The surface we set out to cover belonged to an ADP ribosyltransferase domain-containing protein from Eubacterium. It comprised a glutamate-bearing helix, nearby polar and acidic loops, and strands carrying both kinds of charge.

Here was the target sequence: MFKEGKGADEVKKIVEGGLNKAFVNELLEILKQKRITLDEFNNLRLRDVAELTDSEKEILKFIRNSVPMPNENTLMQKVITVEDIEKYLNGTYTQVGGCVTRAIDVENLKTYDDLYKGLRLDYPESVFNPTEDDVMGMIRFTTEDFKKITIPYRTEMGGNASGETPFTGNGFTKATNGNIIPEFQCSKYIDIKDGAQLIELRKDGTEKLRAIYDKDTKKFVEIKR

And here was the starting minibinder, 86 residues long: MREEAFERAREAFLAYMAGEGISPKRARRIYDSLKFLYEKFHGQEDFEEAFRRLTPRGREIYRLFDRLVNGDYSEETFRRLLAFYR

Structure prediction before any mutation:
């Protein structure tokens, strides 16, 4: 008789927490290899790094180091402000920088509020303002600069990144709605490939494709209505 | 002075947008977006090269905002600038 109850329950808990099914399978395989339960992993990733023992840090380091890294074909997603949509449309911005995710890791985050909370865009100095903004922008893209996309880690976790709360420095978001999302960062700015999509996301989750990146002109070309 | 021209342009365009029913907060954000584009390119040593790198949308916005800063408070200028944000 096939025993699937325990594994199925863990997948369900992770999916209900908003984590994409593809990474869920990767995470569960890592947890099985390390003989760590999902509850133990959540306990580790949600605590302040200062509260972790050296042994607990090594476990968390192993899990984060097992997260699949992007390659030249990995669809990435960058969330941008409504003001940045205009900067891409008018040509003042042509590259991507800062924090990004694999698109598959956030595909279950459908609405403005899902992304706002899931990616911790609610930090004190955030340029995102859900009370004033009716829309958010997204760029879905691939890049030949994929090696410039890494997971940022605090010094205590073996890296050299720093940041204010909500930056965890352990490789995963500490989302207010319980989402488990691998956090990536671009080293400076990166070029994007032909066909990248500039998307306007409304609060109800409706997406409007605004422009497509054209490698020949190195600009987003507006979609005519 | 440039700063005085910006302030007069700001006041005129905000008044126009208020007449169009646009909230004060949204109107300020629209103006700030237009000024950001303008200031990024105006007076740059490599302006002509940088201007060519803008999209057609970006070039038209720059030209219209330049008219506004130089005192063109016509409804046509305001309408065309606002159209990019509707």
């Amino acid at each position: 008789m096939f025993k699937e109850g325990k594994g199925a329950d863990e997948v369900k808990k992770i999916v209900e927490g908003g984590l994409n099914k593809a990474f869920v399978n990767e995470l569960l395989e890592i947890l099985k290899q390390k003989r760590i339960t999902l509850d133990e992993f959540n306990n580790l990733r949600l605590r302040d790094v200062a509260e972790l023992t050296d042994s607990e840090k090594e476990i968390l380091k192993f899990i984060r180091n097992s997260v699949p890294m992007p390659n030249e074909n990995t669809l990435m997603q960058k969330v941008i402000t409504v003001e940045d949509i205009e900067k891409y449309l008018n040509g003042t911005y042509t590259q991507v920088g800062g924090c990004v995710t694999r698109a598959i890791d956030v595909e279950n985050l459908k609405t403005y509020d899902d992304l706002y909370k899931g990616l911790r865009l609610d930090y004190p100095e955030s340029v995102f303002n859900p009370t004033e903004d009716d829309v958010m922008g997204m760029i879905r893209f691939t890049t030949e600069d994929f090696k410039k996309i890494t997971i940022p880690y605090r010094t205590e976790m073996g890296g050299n990144a720093s940041g204010e709360t909500p930056f965890t420095g352990n490789g995963f978001t500490k989302a207010t709605n319980g989402n488990i999302i691998p956090e990536f960062q671009c080293s400076k700015y990166i070029d994007i490939k032909d066909g990248a999509q500039l998307i306007e996301l409304r609060k109800d989750g409706t997406e409007k494709l605004r422009a497509i990146y054209d490698k020949d002109t190195k600009k987003f070309v507006e979609i005519k209505r | 002075m440039r700063e005085e021209a910006f302030e007069r342009a700001r006041e005129a365009f905000l008044a126009y947008m208020a007449g169009e029913g646009i909230s004060p907060k949204r109107a300020r954000r629209i103006y700030d977006s237009l000024k950001f584009l303008y200031e990024k390119f105006h007076g740059q040593e490599d302006f002509e090269e940088a201007f060519r790198r803008l999209t057609p949308r970006g070039r038209e916005i720059y030209r219209l905002f330049d008219r506004l800063v130089n005192g063109d408070y016509s409804e046509e200028t305001f309408r065309r600038l606002l159209a990019f944000y509707r």

Nothing was measured experimentally; every structure and outcome was a computational prediction.

At the outset, the binder's helix 2 reached target Glu83, Glu132 and Asp133 with positive side chains. The loop after helix 3 hydrogen-bonded to target Leu89, Asn90 and Lys219, while helices 4 and 5 met target Glu86. Each mutant was made from the running best binder and compared with it.

## Mutant 1

Phe41Tyr, in helix 2, came out about level in the prediction. Either ring rested against target Thr92, and the hydroxyl found no new partner. Elsewhere, binder Lys25 lost its salt bridge to target Glu132. The starting design remained the running best.

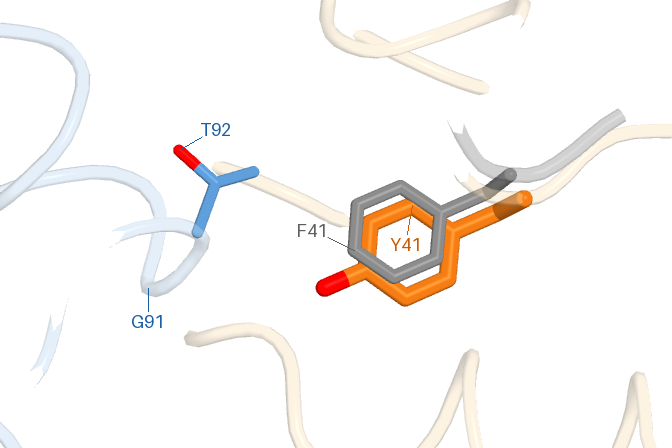
Phe41Tyr beside target Gly91 and Thr92, with the old side chain gray, the new one orange and target residues blue. In every panel, a dashed line is a polar contact in that particular model; the discussion ignores those that don't recur across predictions.

## Mutant 2

Ser33Arg with Tyr85Gln gave a large predicted loss. Ser33 in helix 2 had grazed target Glu86, and Tyr85 in helix 5 had leaned on it. The mutant could not be placed reliably, so crowding by arginine and loss of the ring were only possible explanations.

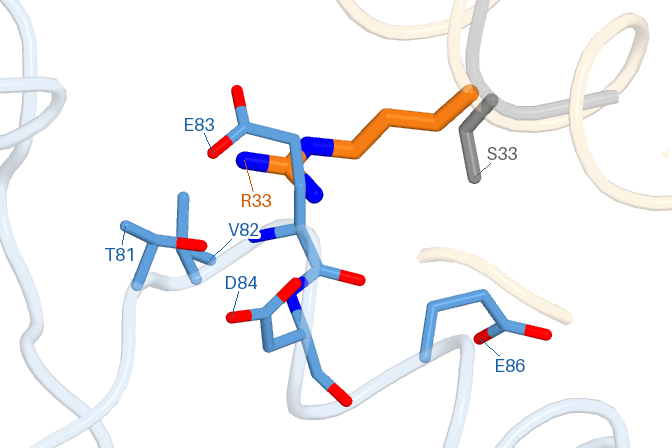
Ser33Arg, laid onto the earlier pose, near target Glu83 and Glu86.

## Mutant 3

Arg29Val, Leu37Phe, Lys40Glu and Arg53Ala together fell far behind in the prediction. No dependable binding arrangement emerged. Binder Arg29 had formed salt bridges with target Glu83 and Asp133, and removing positive charge plausibly suited this acidic surface poorly, though no mutation was isolated.

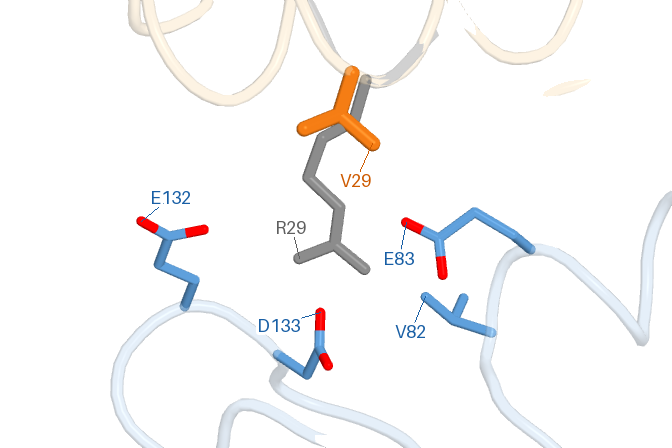
Arg29Val, overlaid on the earlier pose, near target Glu83 and Asp133.

## Mutant 4

For Leu37His plus Leu54Met, the predicted loss was large. Binder Leu37 had sat against target Asn90, while loop residue Leu54 had made a backbone hydrogen bond to target Lys219. Methionine could in principle keep that bond, and with the mutant's placement uncertain, the cause stayed open.

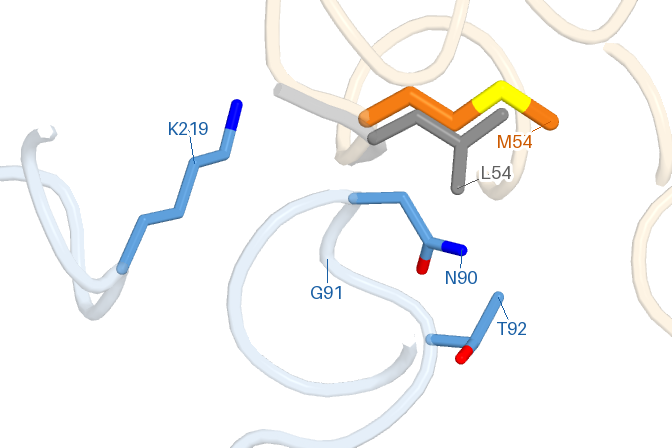
Leu54Met, laid onto the earlier pose, near target Gly91 and Lys219.

## Mutant 5

Lys25Gly, Leu37Phe, Arg52Ile and Arg57Leu came out behind in the prediction. The complex was uncertain, but binder Lys25 had paired with target Glu132, and Arg57 in helix 4 with target Glu86 and Glu222. Neither glycine nor leucine could supply those salt bridges, which may have contributed.

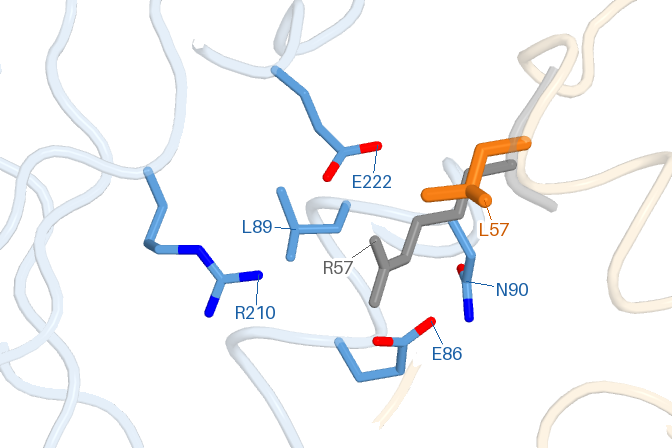
Arg57Leu, superimposed on the earlier pose, near target Glu86, Leu89 and Glu222.

## Mutant 6

Combining Ser33Ala, Arg57Phe, Phe84Tyr and Tyr85Trp produced a large predicted loss. All four binder positions had bordered target Glu86. An uncharged ring replacing Arg57 between two target glutamates was one suspect, but there was no trustworthy structure to check it against.

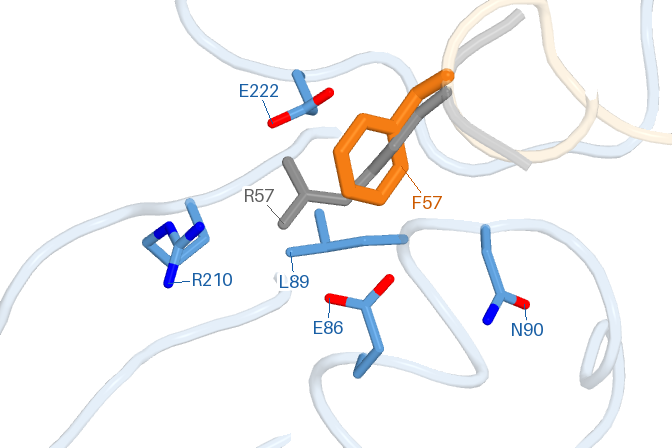
Arg57Phe, laid onto the earlier pose, near target Glu86, Arg210 and Glu222.

## Mutant 7

With Lys25Arg, Leu37Gln, Lys40Phe and Gly58Asp, the design landed far behind in the prediction. It found no convincing position on the target. Binder Gly58 had just brushed target Asn90, so aspartate might have crowded that spot, although any of the mutations could have mattered.

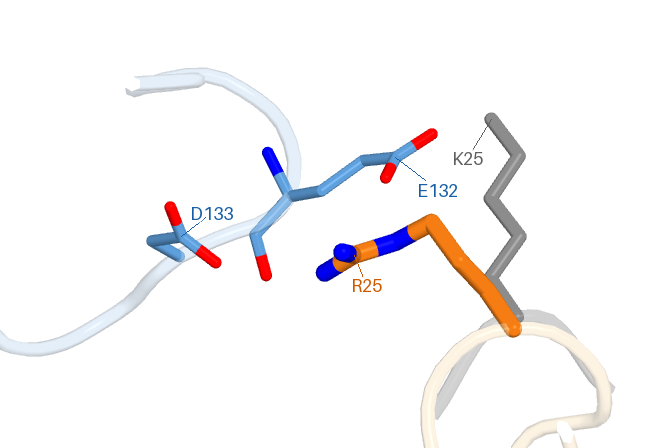
Lys25Arg, overlaid on the earlier pose, near target Glu132 and Asp133.

## Mutant 8

Leu54Asn alone brought a large predicted loss. Leucine's bond to target Lys219 had been a backbone one, so that contact did not explain why the complex became uncertain. Perhaps its hydrophobic side chain had helped hold the binder's loop in shape. We were still working from the starting design.

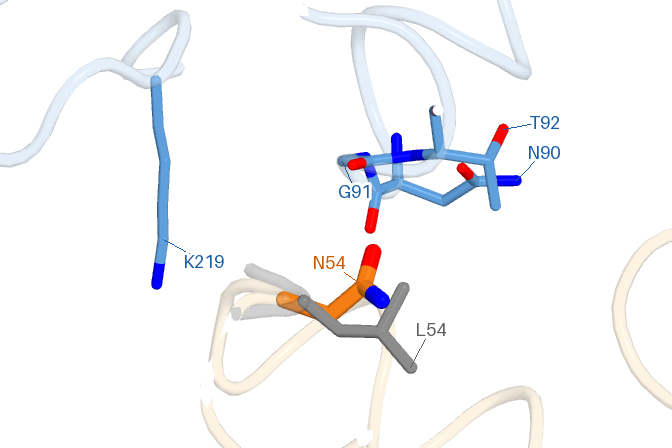
Leu54Asn, laid onto the earlier pose, near target Asn90, Gly91 and Lys219.

## Mutant 9

Lys25Arg with Phe36Tyr, both in helix 2, gave a predicted gain. Arg25 kept lysine's salt bridge to target Glu132, and added a hydrogen bond to the backbone of target Val127 and contact with Asn129. Its broad guanidinium group offered more ways to engage that loop. Tyr36 still lay against target Lys87 and now reached Tyr93.

Nearby, binder Ser23 gained a hydrogen bond to target Glu132, and binder Arg26 a salt bridge to target Glu83. Neither mutation could take sole credit, and both entered the running best.

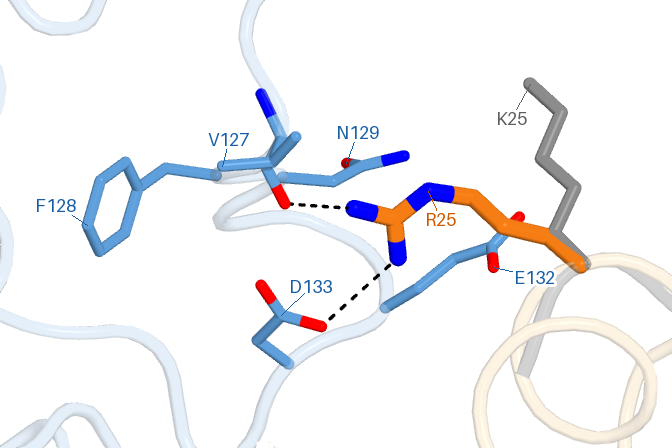
Lys25Arg, with the old binder laid onto the new pose, near target Val127, Asn129 and Glu132.

## Mutant 10

Ile61Gln, in helix 4, came out far ahead in the prediction. Isoleucine had scarcely reached target Glu86 and Asn90, whereas glutamine settled against both and hydrogen-bonded to each. Think about that exchange: a hydrocarbon facing two polar groups became an amide able to donate and accept hydrogen bonds. That match probably outweighed the packing that binder Leu37 and Lys40 lost on target Thr92. Gln61 was carried forward.

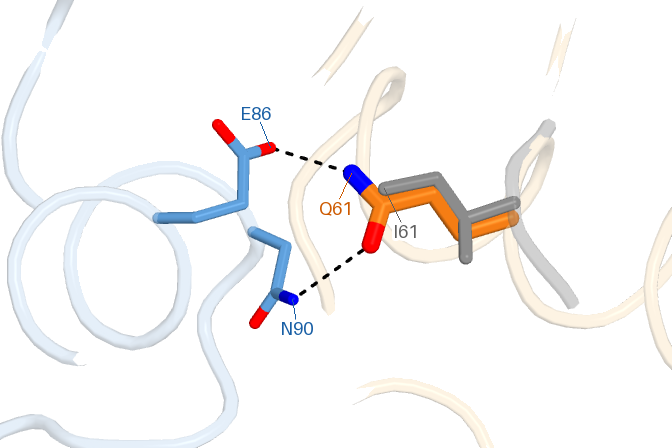
Ile61Gln beside target Glu86 and Asn90.

## Mutant 11

Arg25Val and Arg52Met led to a predicted loss. Valine still touched target Glu132, but gave up arginine's salt bridges to Glu132 and Asp133 and its hydrogen bond to Val127. Binder Met52 preserved the backbone bond to target Lys219, making position 25 the likelier cause. Neither mutation was kept.

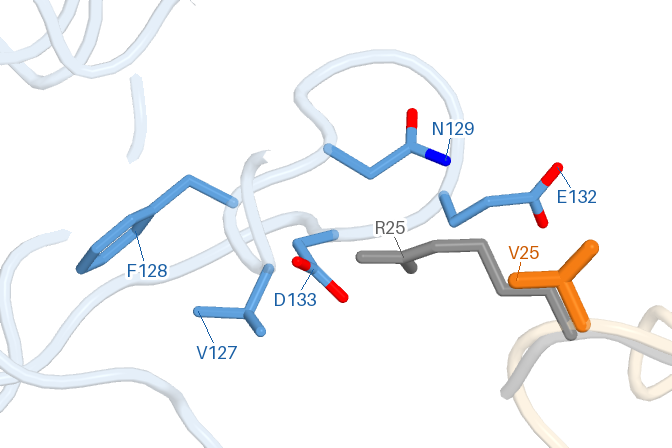
Arg25Val beside target Val127, Glu132 and Asp133.

## Mutant 12

Tyr36His, Arg52Asp, Gln61Tyr and Phe84Met put the design far behind in the prediction. Binder Tyr61 rested on target Glu86 but lacked glutamine's hydrogen bonds. His36 lost steady contact with target Thr92 and Tyr93, Asp52 lost the backbone bond to target Lys219, and Met84 lost a faint touch on target Glu86. With so much loosened at once, the blame could not be divided.

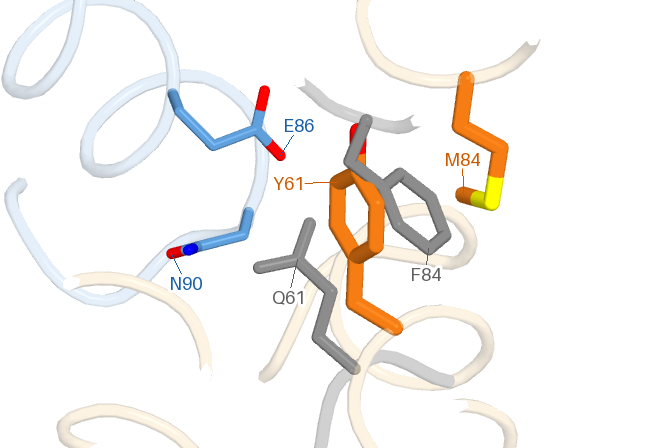
Gln61Tyr and Phe84Met beside target Glu86 and Asn90.

## Mutant 13

Arg52Tyr, in helix 3, left the prediction essentially unchanged. Both residues made the same backbone hydrogen bond to target Lys219, suggesting that arginine's charge was dispensable here. The running best kept Arg52.

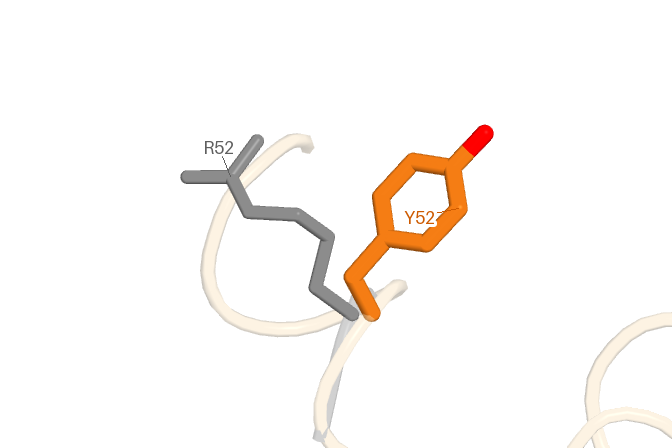
Arg52Tyr, with no target residue close enough to be drawn.

## Mutant 14

From Arg25Asn, Arg29Asp, Tyr36Gln and Leu54Arg came a large predicted loss. No reliable complex was obtained. The two helix 2 arginines had paired with target Glu83, Glu132 and Asp133, so neutralizing one and reversing the other plausibly hurt. Binder Leu54, by then nestled against target Gly91, was also gone.

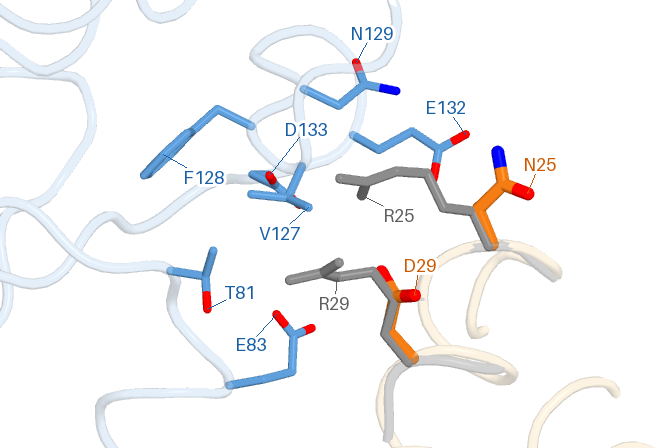
Arg25Asn and Arg29Asp, laid onto the earlier pose, near target Glu83, Glu132 and Asp133.

## Mutant 15

Tyr36Phe, Glu49Lys, Phe78Leu and Tyr85Trp came out ahead in the prediction. The restored Phe36 kept contact with target Thr92 but not Tyr93, and Trp85 lay across target Glu83 and Glu86 as tyrosine had. Binder positions 49 and 78 had no steady target contact before or after, and binder Arg53 lost its backbone bond to target Lys219.

So the contacts did not explain the gain. A broader ring or a more positive overall charge might have helped. All four mutations joined the running best.

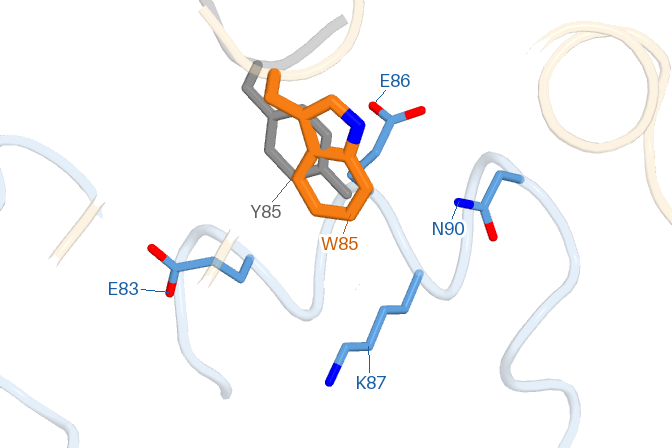
Tyr85Trp beside target Glu83, Glu86, Lys87 and Asn90.

## Mutant 16

Ser33Glu, Leu37Tyr, Leu54Tyr and Arg57His resulted in a large predicted loss. The binding geometry was unresolved. Mostly neutral histidine was unlikely to replace Arg57's salt bridges to target Glu86 and Glu222, and binder Glu33 may have repelled target Glu83, but neither effect was isolated.

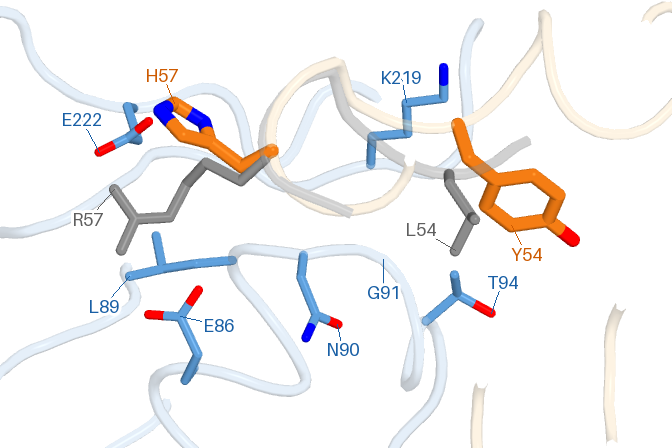
Leu54Tyr and Arg57His, overlaid on the earlier pose, near target Glu86, Gly91, Lys219 and Glu222.

## What the predictions favored

The overall best was mutant 15, confidently modelled and far ahead of the start in the prediction. It carried Lys25Arg, Glu49Lys, Ile61Gln, Phe78Leu and Tyr85Trp.

Its sequence was: MREEAFERAREAFLAYMAGEGISPRRARRIYDSLKFLYEKFHGQEDFEKAFRRLTPRGREQYRLFDRLVNGDYSEETLRRLLAFWR

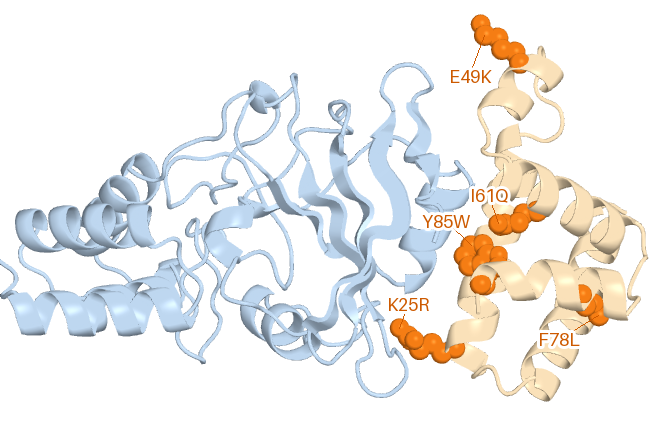
The whole final complex, with the target pale blue, the binder pale orange and side chains differing from the start as orange spheres.

So what did this target want? The predictions favored arginines at binder positions 25, 26 and 29, facing target Glu83, Glu132 and Asp133, and at 57, bridging target Glu86 and Glu222. The clearest single lesson was glutamine at binder position 61, hydrogen-bonding to target Glu86 and Asn90. Aromatic rings at binder positions 36 and 85 supplied packing, while Leu54 and the never-varied Thr55 held the loop against target Leu89 through Gly91 and Lys219.

The thing most clearly to avoid was asparagine in place of binder Leu54, and every other mutant replacing that leucine also fell behind. So did every mutant that removed the positive charge at binder position 25, 29 or 57, or replaced Leu37, though those predicted losses all came from combined mutations.